# A nanobody against the helices and strand edge of a Dabb family protein

A surface that mixes hydrophobic patches with charges of both signs poses an awkward problem: a binder has to cover the former without stranding the latter. Here that surface belonged to a bacterial Dabb family protein, and the binder was a nanobody. All structures and binding outcomes below came from prediction, and none was measured in an assay.

Target sequence: MSTTEKKPVEHLVILRWKSTASESAKKDAEEAIASLPKQIPGIDAYVGGRQNSPEAPGRGWDFGFRMTFRDIESRDVYLTHPVHVDVKTRFIEPIMDAAVVFDFEH

Starting nanobody: EVQLVESGGGLVQAGGSLRLSCAASGSVGTFYWSRWYRQAPGKQRELVASIFYNGTTEYVDSVKGRFTISRDNAENTLYLQMNSLKPEDTAVYYCWDEIYNGVWRMYWGQGTQVTVSS

The two are predicted to dock like this:
């Protein structure tokens, strides 16, 4: 195998929900996000979960996830993919206050 | 403390043109995604056009070929060029931006009225 130009990309996202968000809306968003790997090519792994760290209680960040993309191209396709757009507009945007995003190759 | 302010709305005859602007001010870093929405009296707000950070655009079918969304990143301003206007385009037009300023947040403008007379 050649020294490959393909490097996986880890896409880390931390979300803060609006104070008005219902528990059911939060659960729906979490499930919709978790469904993305089945529907969008190039997502090799997904984990997500609610904030539970004692080191940062009460900072207001609620939910975090990590998606592993095959390469930069797969990550870029995801960013504008119609299925991602649909999940974002229907489930995330109505309840989102803010997000932090950190991407890196490895 | 990002603010979005729309301008360029008004009264125009059918077949005419208007250019809407949405200026972002405050701690504006980077735009990820920008949209124009509209809301006619008694109707739900609907997406009209969007533009992503990479220049990719999308339009609702009813405006395709007539409206053009664009962004001037140097001026932090989103535009909607509206040509061949129809009475059905009458609505309050709102801009929406997803902007980085330490975190990613979504912002709405206050709206600008467009009225197309027959």
């Amino acid at each position: 195998m050649s020294t490959t130009e393909k490097k996986p990309v880890e896409h880390l996202v931390i979300l803060r929900w609006k104070s008005t968000a219902s528990e059911s809306a939060k659960k729906d968003a979490e499930e919709a996000i978790a469904s993305l790997p089945k529907q969008i090519p190039g997502i090799d792994a997904y984990v997500g979960g609610r904030q539970n760290s004692p080191e940062a209680p009460g900072r207001g960040w609620d939910f975090g996830f990590r998606m592993t993309f095959r390469d930069i191209e797969s990550r870029d396709v995801y960013l504008t993919h119609p299925v991602h757009v649909d999940v974002k507009t229907r489930f995330i945007e109505p309840i989102m206050d803010a997000a932090v995003v950190f991407d890196f190759e490895h | 403390e990002v603010q979005l302010v729309e301008s360029g709305g008004g009264l125009v005859q059918a077949g005419g043109s208007l250019r809407l602007s949405c200026a972002a001010s405050g701690s504006v870093g980077t735009f990820y995604w920008s949209r124009w929405y509209r809301q006619a009296p008694g109707k739900q707000r609907e997406l009209v056009a969007s533009i992503f950070y990479n220049g990719t655009t999308e339009y609702v079918d009813s405006v395709k070929g007539r409206f053009t969304i664009s962004r001037d990143n140097a001026e932090n301003t989103l535009y909607l060029q509206m040509n061949s206007l129809k009475p059905e385009d009458t609505a309050v037009y709102y801009c929406w931006d997803e902007i980085y300023n330490g975190v990613w947040r979504m912002y709405w403008g206050q709206g600008t009225q467009v009225t197309v007379s027959s």

Numbering runs sequentially along each chain, without an antibody scheme. The nanobody's CDR1 and CDR2 faced a helical stretch of the target from L79 to E93, while CDR3 reached from there to the strand spanning D97 to V101. Each trial altered the working design, the best nanobody up to that point.

## The aromatic residues facing the helices

Trial 1 combined Y to I at position 32, F to D at position 52 and W to F at position 96. On the target, Y32 had hydrogen-bonded to the L79 backbone, F52 had rested against T80 and V85, and W96 against E93. The variant was predicted to bind less avidly than the starting design. I32 found no steady partner, D52 and F96 only grazed theirs, and the binder's Y53 left L79. A carboxylate probably suited that largely nonpolar patch poorly, though any of the substitutions could have contributed.

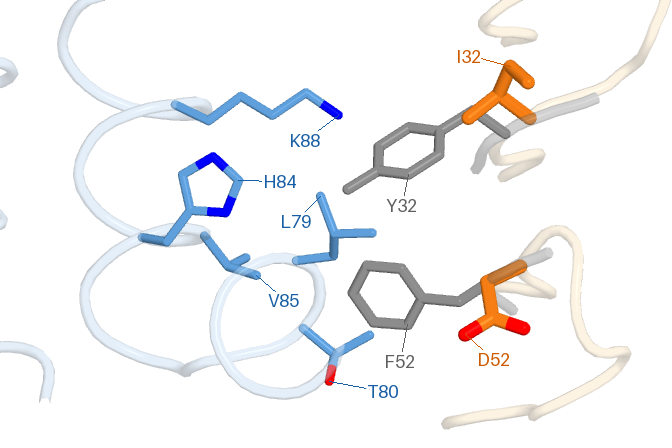
F to D at position 52 and Y to I at position 32 near target L79, T80 and V85, with old side chains gray, new ones orange and target residues blue. In every panel, a dashed line is a polar contact in that particular model; the text counts only contacts that most of the models share.

Trial 2 made W to V at position 33, F to M at position 52 and W to N at position 96, replacing rings that lay against target V85 and K88, T80 and V85, and E93, respectively. Carrying these, the binder was severely impaired in predicted binding. No reliable pose emerged, plausibly because so much aromatic surface went at once.

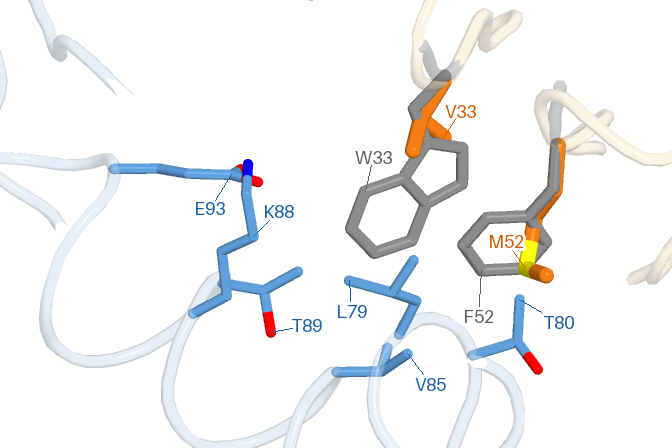
F to M at position 52 and W to V at position 33, overlaid on the earlier pose near target T80, V85 and K88.

Trial 3 paired Y to R at position 32, which had bonded to the target's L79 backbone, with E to N at position 58, which had no steady contact. Predicted binding went up, and this became the working design. R32 only brushed target H84 and K88, N58 remained unengaged, and the binder's E98 no longer sat close to target E93. Less repulsion between those acids may have helped, but the contacts offered no firm explanation.

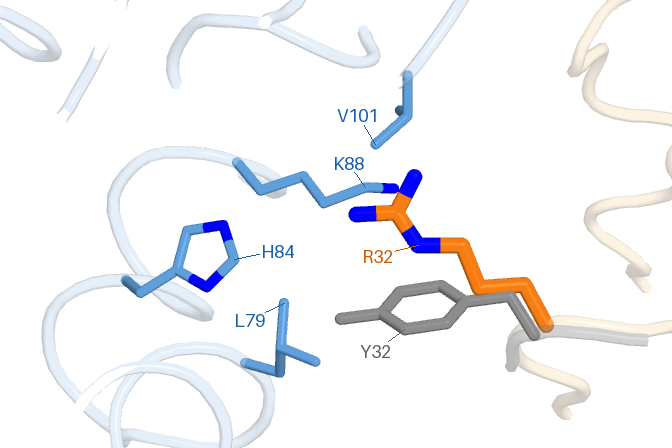
Y to R at position 32, with target L79, H84 and K88.

## The helical patch and the neighbouring strand

Trial 4 introduced F to Y at position 52, over target T80 and V85, and V to L at position 103, against target W61 and A98. Modelled binding dropped. L103 kept the same partners, but Y52 held only T80. The binder also lost the contacts of W33 with target K88, Y53 with L79 and R105 with D97, suggesting that the extra bulk had shifted its seating.

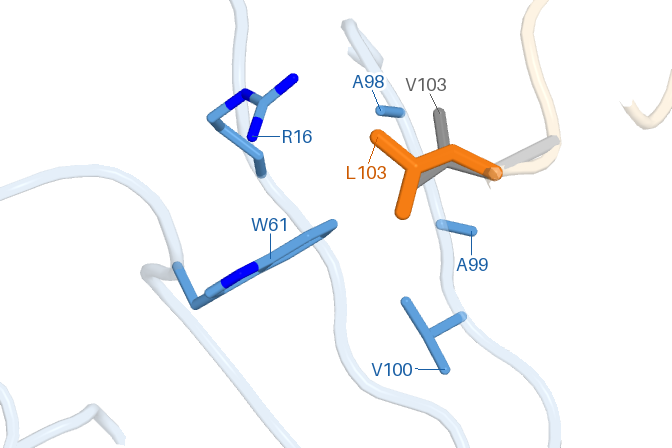
V to L at position 103, with target W61, A98 and V100.

Trial 5 tried F to Y at position 52 alongside W to Y at position 33, whose indole had covered target V85 and K88. With this pair, the target was expected to be held more weakly. Y33 scarcely reached either residue, and Y52 again lacked the V85 contact. The smaller ring at 33 and added hydroxyl at 52 probably covered the valine less well.

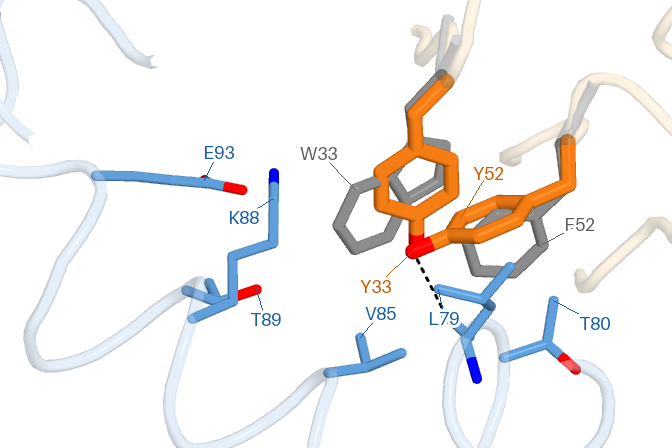
F to Y at position 52 and W to Y at position 33, with target T80, V85 and K88.

Trial 6 combined F to L at position 52, on the same helical patch, with R to K at position 105. That arginine had formed a salt bridge with target D97 and lain against A98, close to R16. The variant was predicted to bind less avidly than the working design. K105 preserved those interactions, whereas L52 touched only T80 and the binder's Y53 slipped off L79. Poorer coverage of the helix seemed the likelier cause.

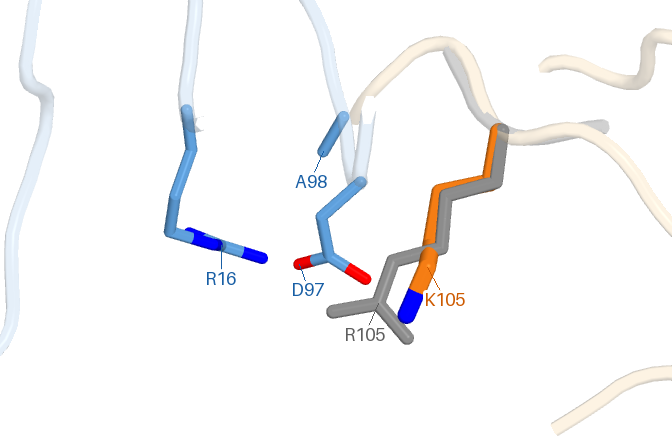
R to K at position 105, with target R16, D97 and A98.

## CDR3 along the strand edge

Trial 7 was W to L at position 104. The tryptophan had lain against target A99 and V101, while its backbone hydrogen-bonded to that of A99. With leucine, predicted binding improved, and the substitution was carried forward. L104 retained the backbone bond and the packing on A99, but gave up V101, and the binder's E98 returned to the vicinity of target E93. The main-chain pairing apparently needed no large ring, although the contacts did not explain the gain.

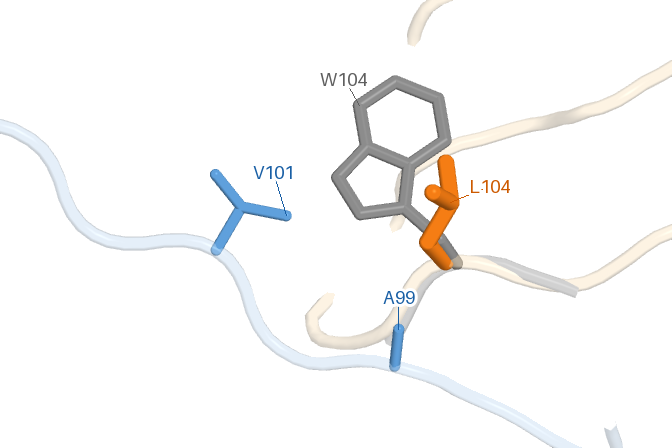
W to L at position 104, with target A99 and V101.

Trial 8 brought together F to L at position 52, E to D at position 98 and R to Y at position 105. F52 had covered the helical patch, while E98 and R105 had formed salt bridges with target K88 and D97. Computed binding went down sharply. D98 still paired with K88, but Y105 kept only A98 and L52 only T80. The binder's V103 left target W61 and A98, though its Y100 gained V101. Losing the D97 bridge may have unsettled the loop.

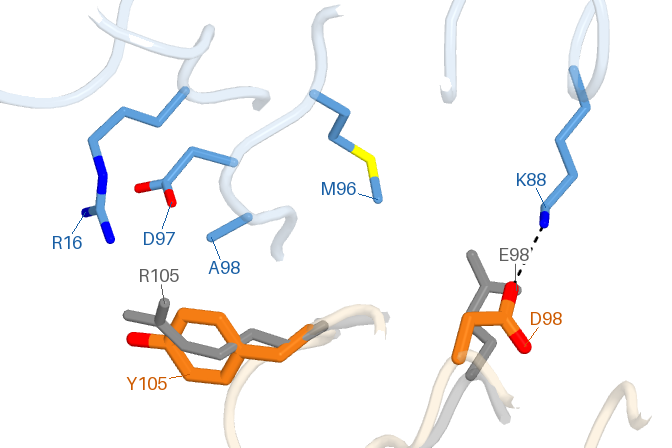
R to Y at position 105 and E to D at position 98, with target K88, D97 and A98.

## The loops around K88 and E93

Trial 9 made R to E at position 35, Y to G at position 53 and V to P at position 103. R35 had formed a salt bridge with target E93, Y53 had touched L79, and V103 had sat against W61 and A98. Predicted binding fell steeply, with no trustworthy pose. An acid facing E93 would be repelled, and proline could have distorted the strand pairing, but these effects were inseparable.

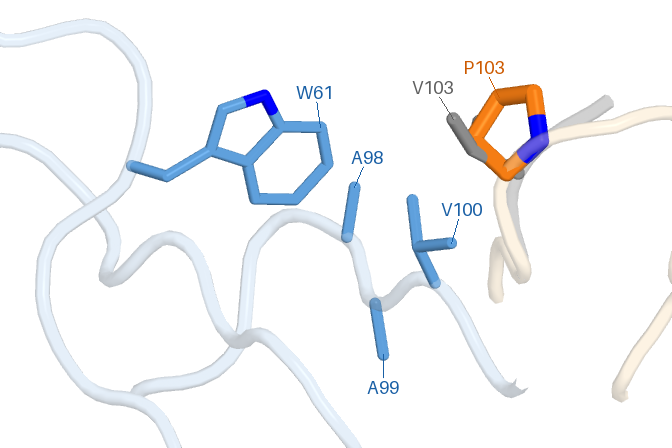
V to P at position 103, overlaid on the earlier pose near target W61 and A98.

Trial 10 tested R to E at position 32, which lay near the like charge of target K88, and G to L at position 102, which grazed target V100. The model had the target held more weakly. E32 formed no lasting salt bridge, and L102 still only skimmed V100. Neither bought a new interaction, and replacing glycine may have strained the CDR3 turn.

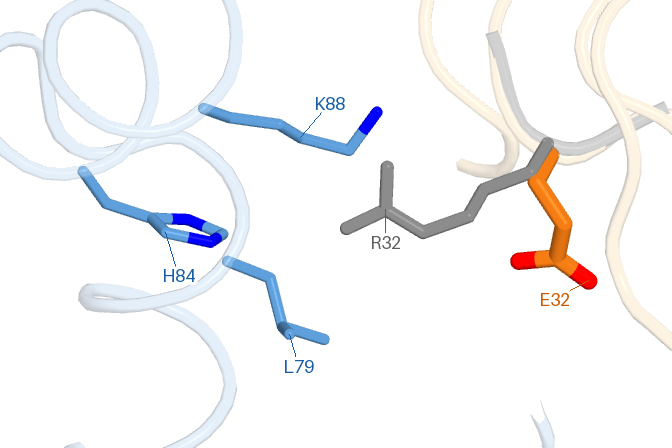
R to E at position 32, with target L79, H84 and K88.

Trial 11 combined R to S at position 35, the partner of target E93, with F to V at position 52, over T80 and V85. The variant was expected to bind far less avidly than the working design. It could not be placed with confidence, and both short side chains probably fell short of the helices.

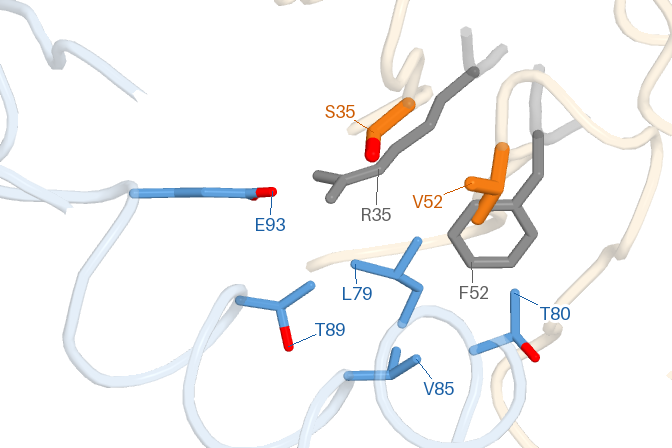
F to V at position 52 and R to S at position 35, with target T80, V85 and E93.

Trial 12 was V to I at position 28, a CDR1 residue without steady target contact. Predicted binding was essentially unchanged, and valine stayed. I28 was equally uninvolved. The binder's Y53 lost its contact with target L79, which suggested that this contact was worth little.

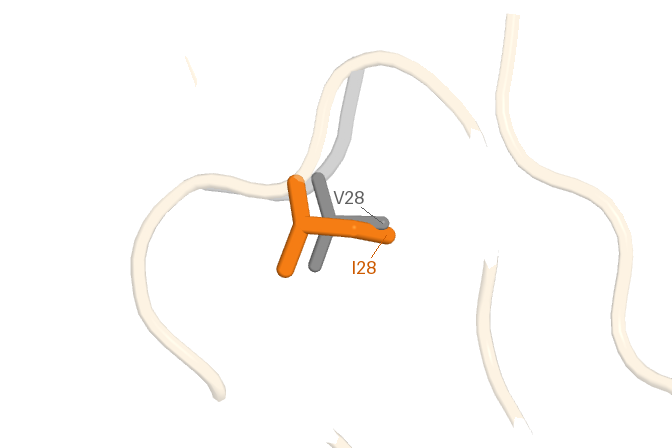
V to I at position 28, with no target residue near enough to be drawn.

Trial 13 made R to P at position 32, Y to I at position 53 and N to G at position 101. R32 had been near target K88, Y53 had touched L79, and N101 had no steady partner. Modelled binding went up, and all three entered the working design. None of the new residues made a steady contact. Instead, the binder's W33 and T56 settled against target T80 and F52 reached L79, while W33 released K88. The gain may have come from reshaped loops or from removing a positive charge near K88.

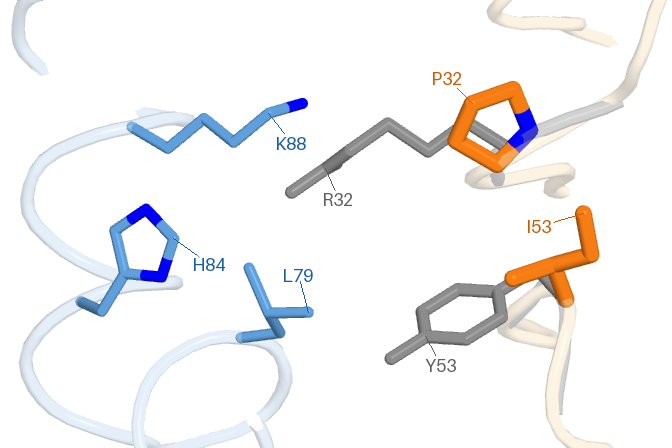
R to P at position 32 and Y to I at position 53, with target L79, H84 and K88.

Trial 14 was E to P at position 98, where glutamate had formed a salt bridge with target K88 despite lying near E93. Predicted binding dropped drastically, and no dependable pose remained. Proline removed both the charge and a backbone NH, so the damage could have reflected the lost bridge, a deformed CDR3, or both.

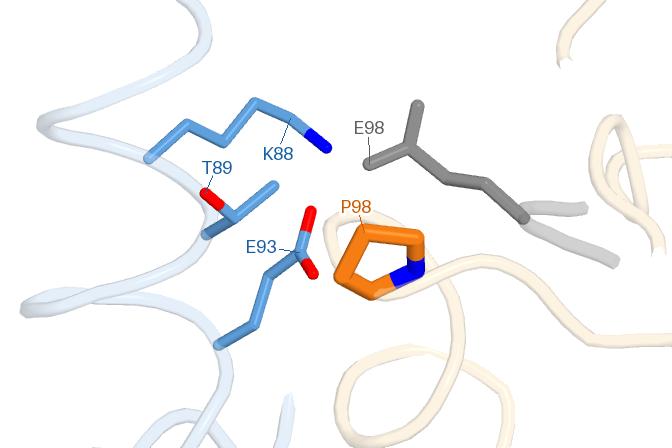
E to P at position 98, overlaid on the earlier pose near target K88, T89 and E93.

Trial 15 paired R to S at position 35, opposite target E93, with V to F at position 103, against target W61 and A98. The target was predicted to be held much more weakly. S35 made no steady contact, and F103 kept W61 but traded A98 for V100. The binder's W33 and F52 shifted from target T80 and L79 toward K88 and V85, and its W108 hydrogen-bonded to E93. That bond was probably a poor replacement for the salt bridge, although the bulk of F103 may also have hurt.

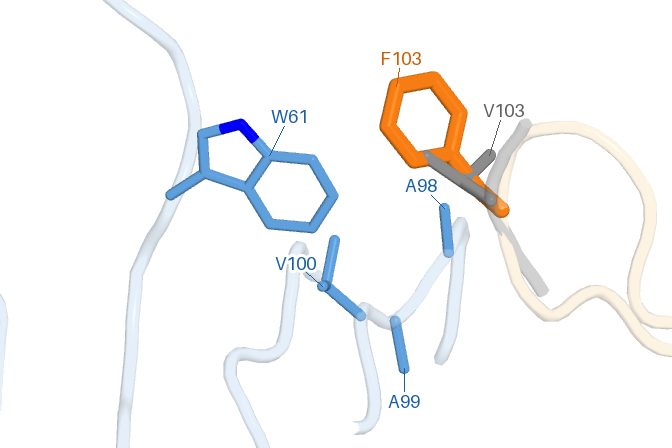
V to F at position 103, with target W61, A98 and V100.

## From the helices to the start of the strand

Trial 16 combined F to Y at position 52, now against target L79 and T80, with W to F at position 96, against target E93. The variant was predicted to bind less avidly than the working design. Y52 retained only T80, F96 hardly reached E93, and the binder's W33 moved from T80 toward K88 and T89. Even conservative ring exchanges seemed to loosen the fit.

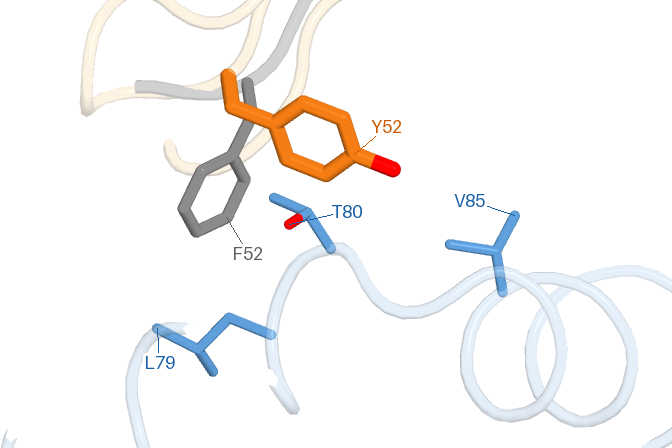
F to Y at position 52, with target L79, T80 and V85.

Trial 17 was M to Q at position 106, where methionine had nestled against target E93 and M96. Computed binding was about the same, so methionine was retained. Q106 still leaned on E93 and hydrogen-bonded to the backbones of E93 and M96. Those bonds presumably just repaid the lost hydrophobic packing and the cost of desolvating an amide.

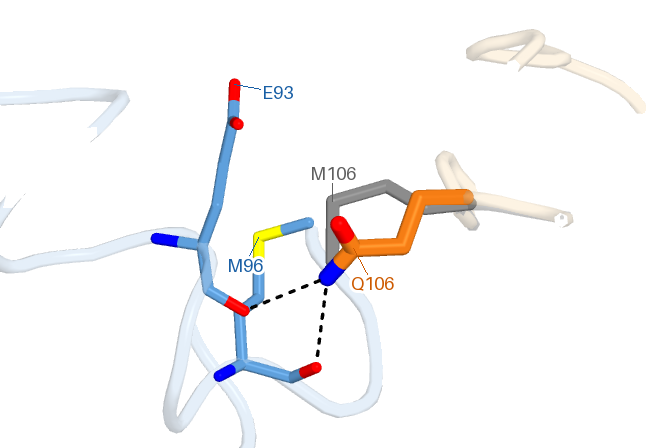
M to Q at position 106, with target E93 and M96.

Trial 18 made R to N at position 105, the partner of target D97 and A98, and M to K at position 106, beside target E93 and M96. Predicted binding went down steeply. N105 offered only a hydrogen bond to the D97 backbone. K106 made backbone bonds like those of glutamine but brought its charge near target K18. The missing salt bridge and new repulsion were both plausible causes.

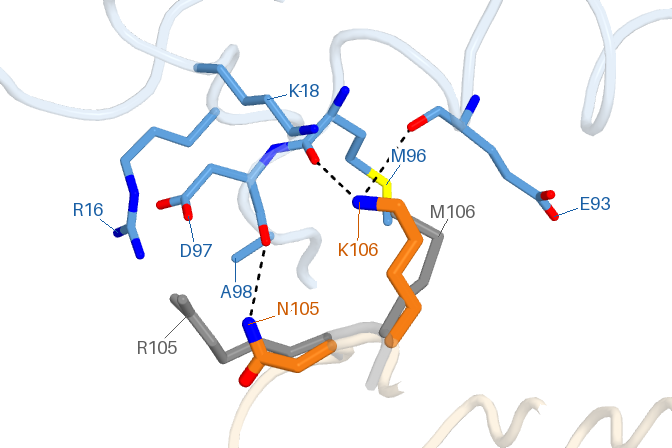
M to K at position 106 and R to N at position 105, with target K18, E93, M96 and D97.

## What the site asks of a binder

The best design came from trial 13. It carried P32, I53, N58, G101 and L104, had a confidently modelled interface, and was predicted to bind far better than the starting nanobody.

Final nanobody: EVQLVESGGGLVQAGGSLRLSCAASGSVGTFPWSRWYRQAPGKQRELVASIFINGTTNYVDSVKGRFTISRDNAENTLYLQMNSLKPEDTAVYYCWDEIYGGVLRMYWGQGTQVTVSS

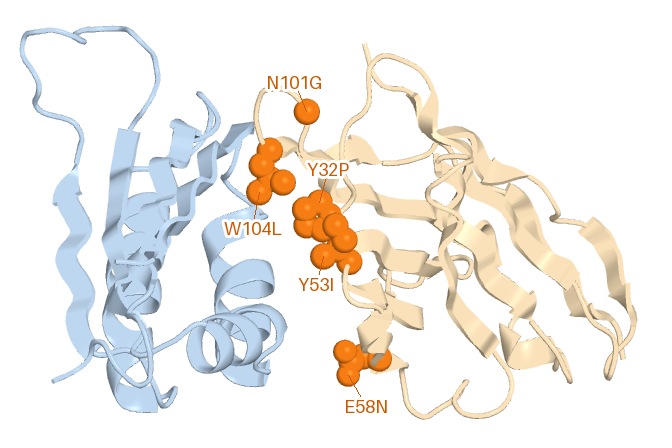
The final complex, with the target pale blue, the binder pale orange and side chains that differ from the start as orange spheres.

On the helices, the predictions favored keeping the binder's W33 and F52 over target L79, T80 and V85, with W96 against E93. They also favored complementary charges: binder R35 for target E93, E98 for K88 and R105 for D97. Along the strand, they favored a compact V103 against target W61 and A98, and leucine over tryptophan at 104, its backbone paired with target A99. Position 106 accepted methionine or glutamine.

The predictions argued against proline at 98 and against variants that shrank the helix-facing rings, put tyrosine at 52, enlarged 103 or removed the positive charge at 35 or 105. Most of those substitutions came in combinations, so their individual costs remained uncertain. The favored changes largely lay at the margins of the interface and left its salt bridges and backbone pairing intact.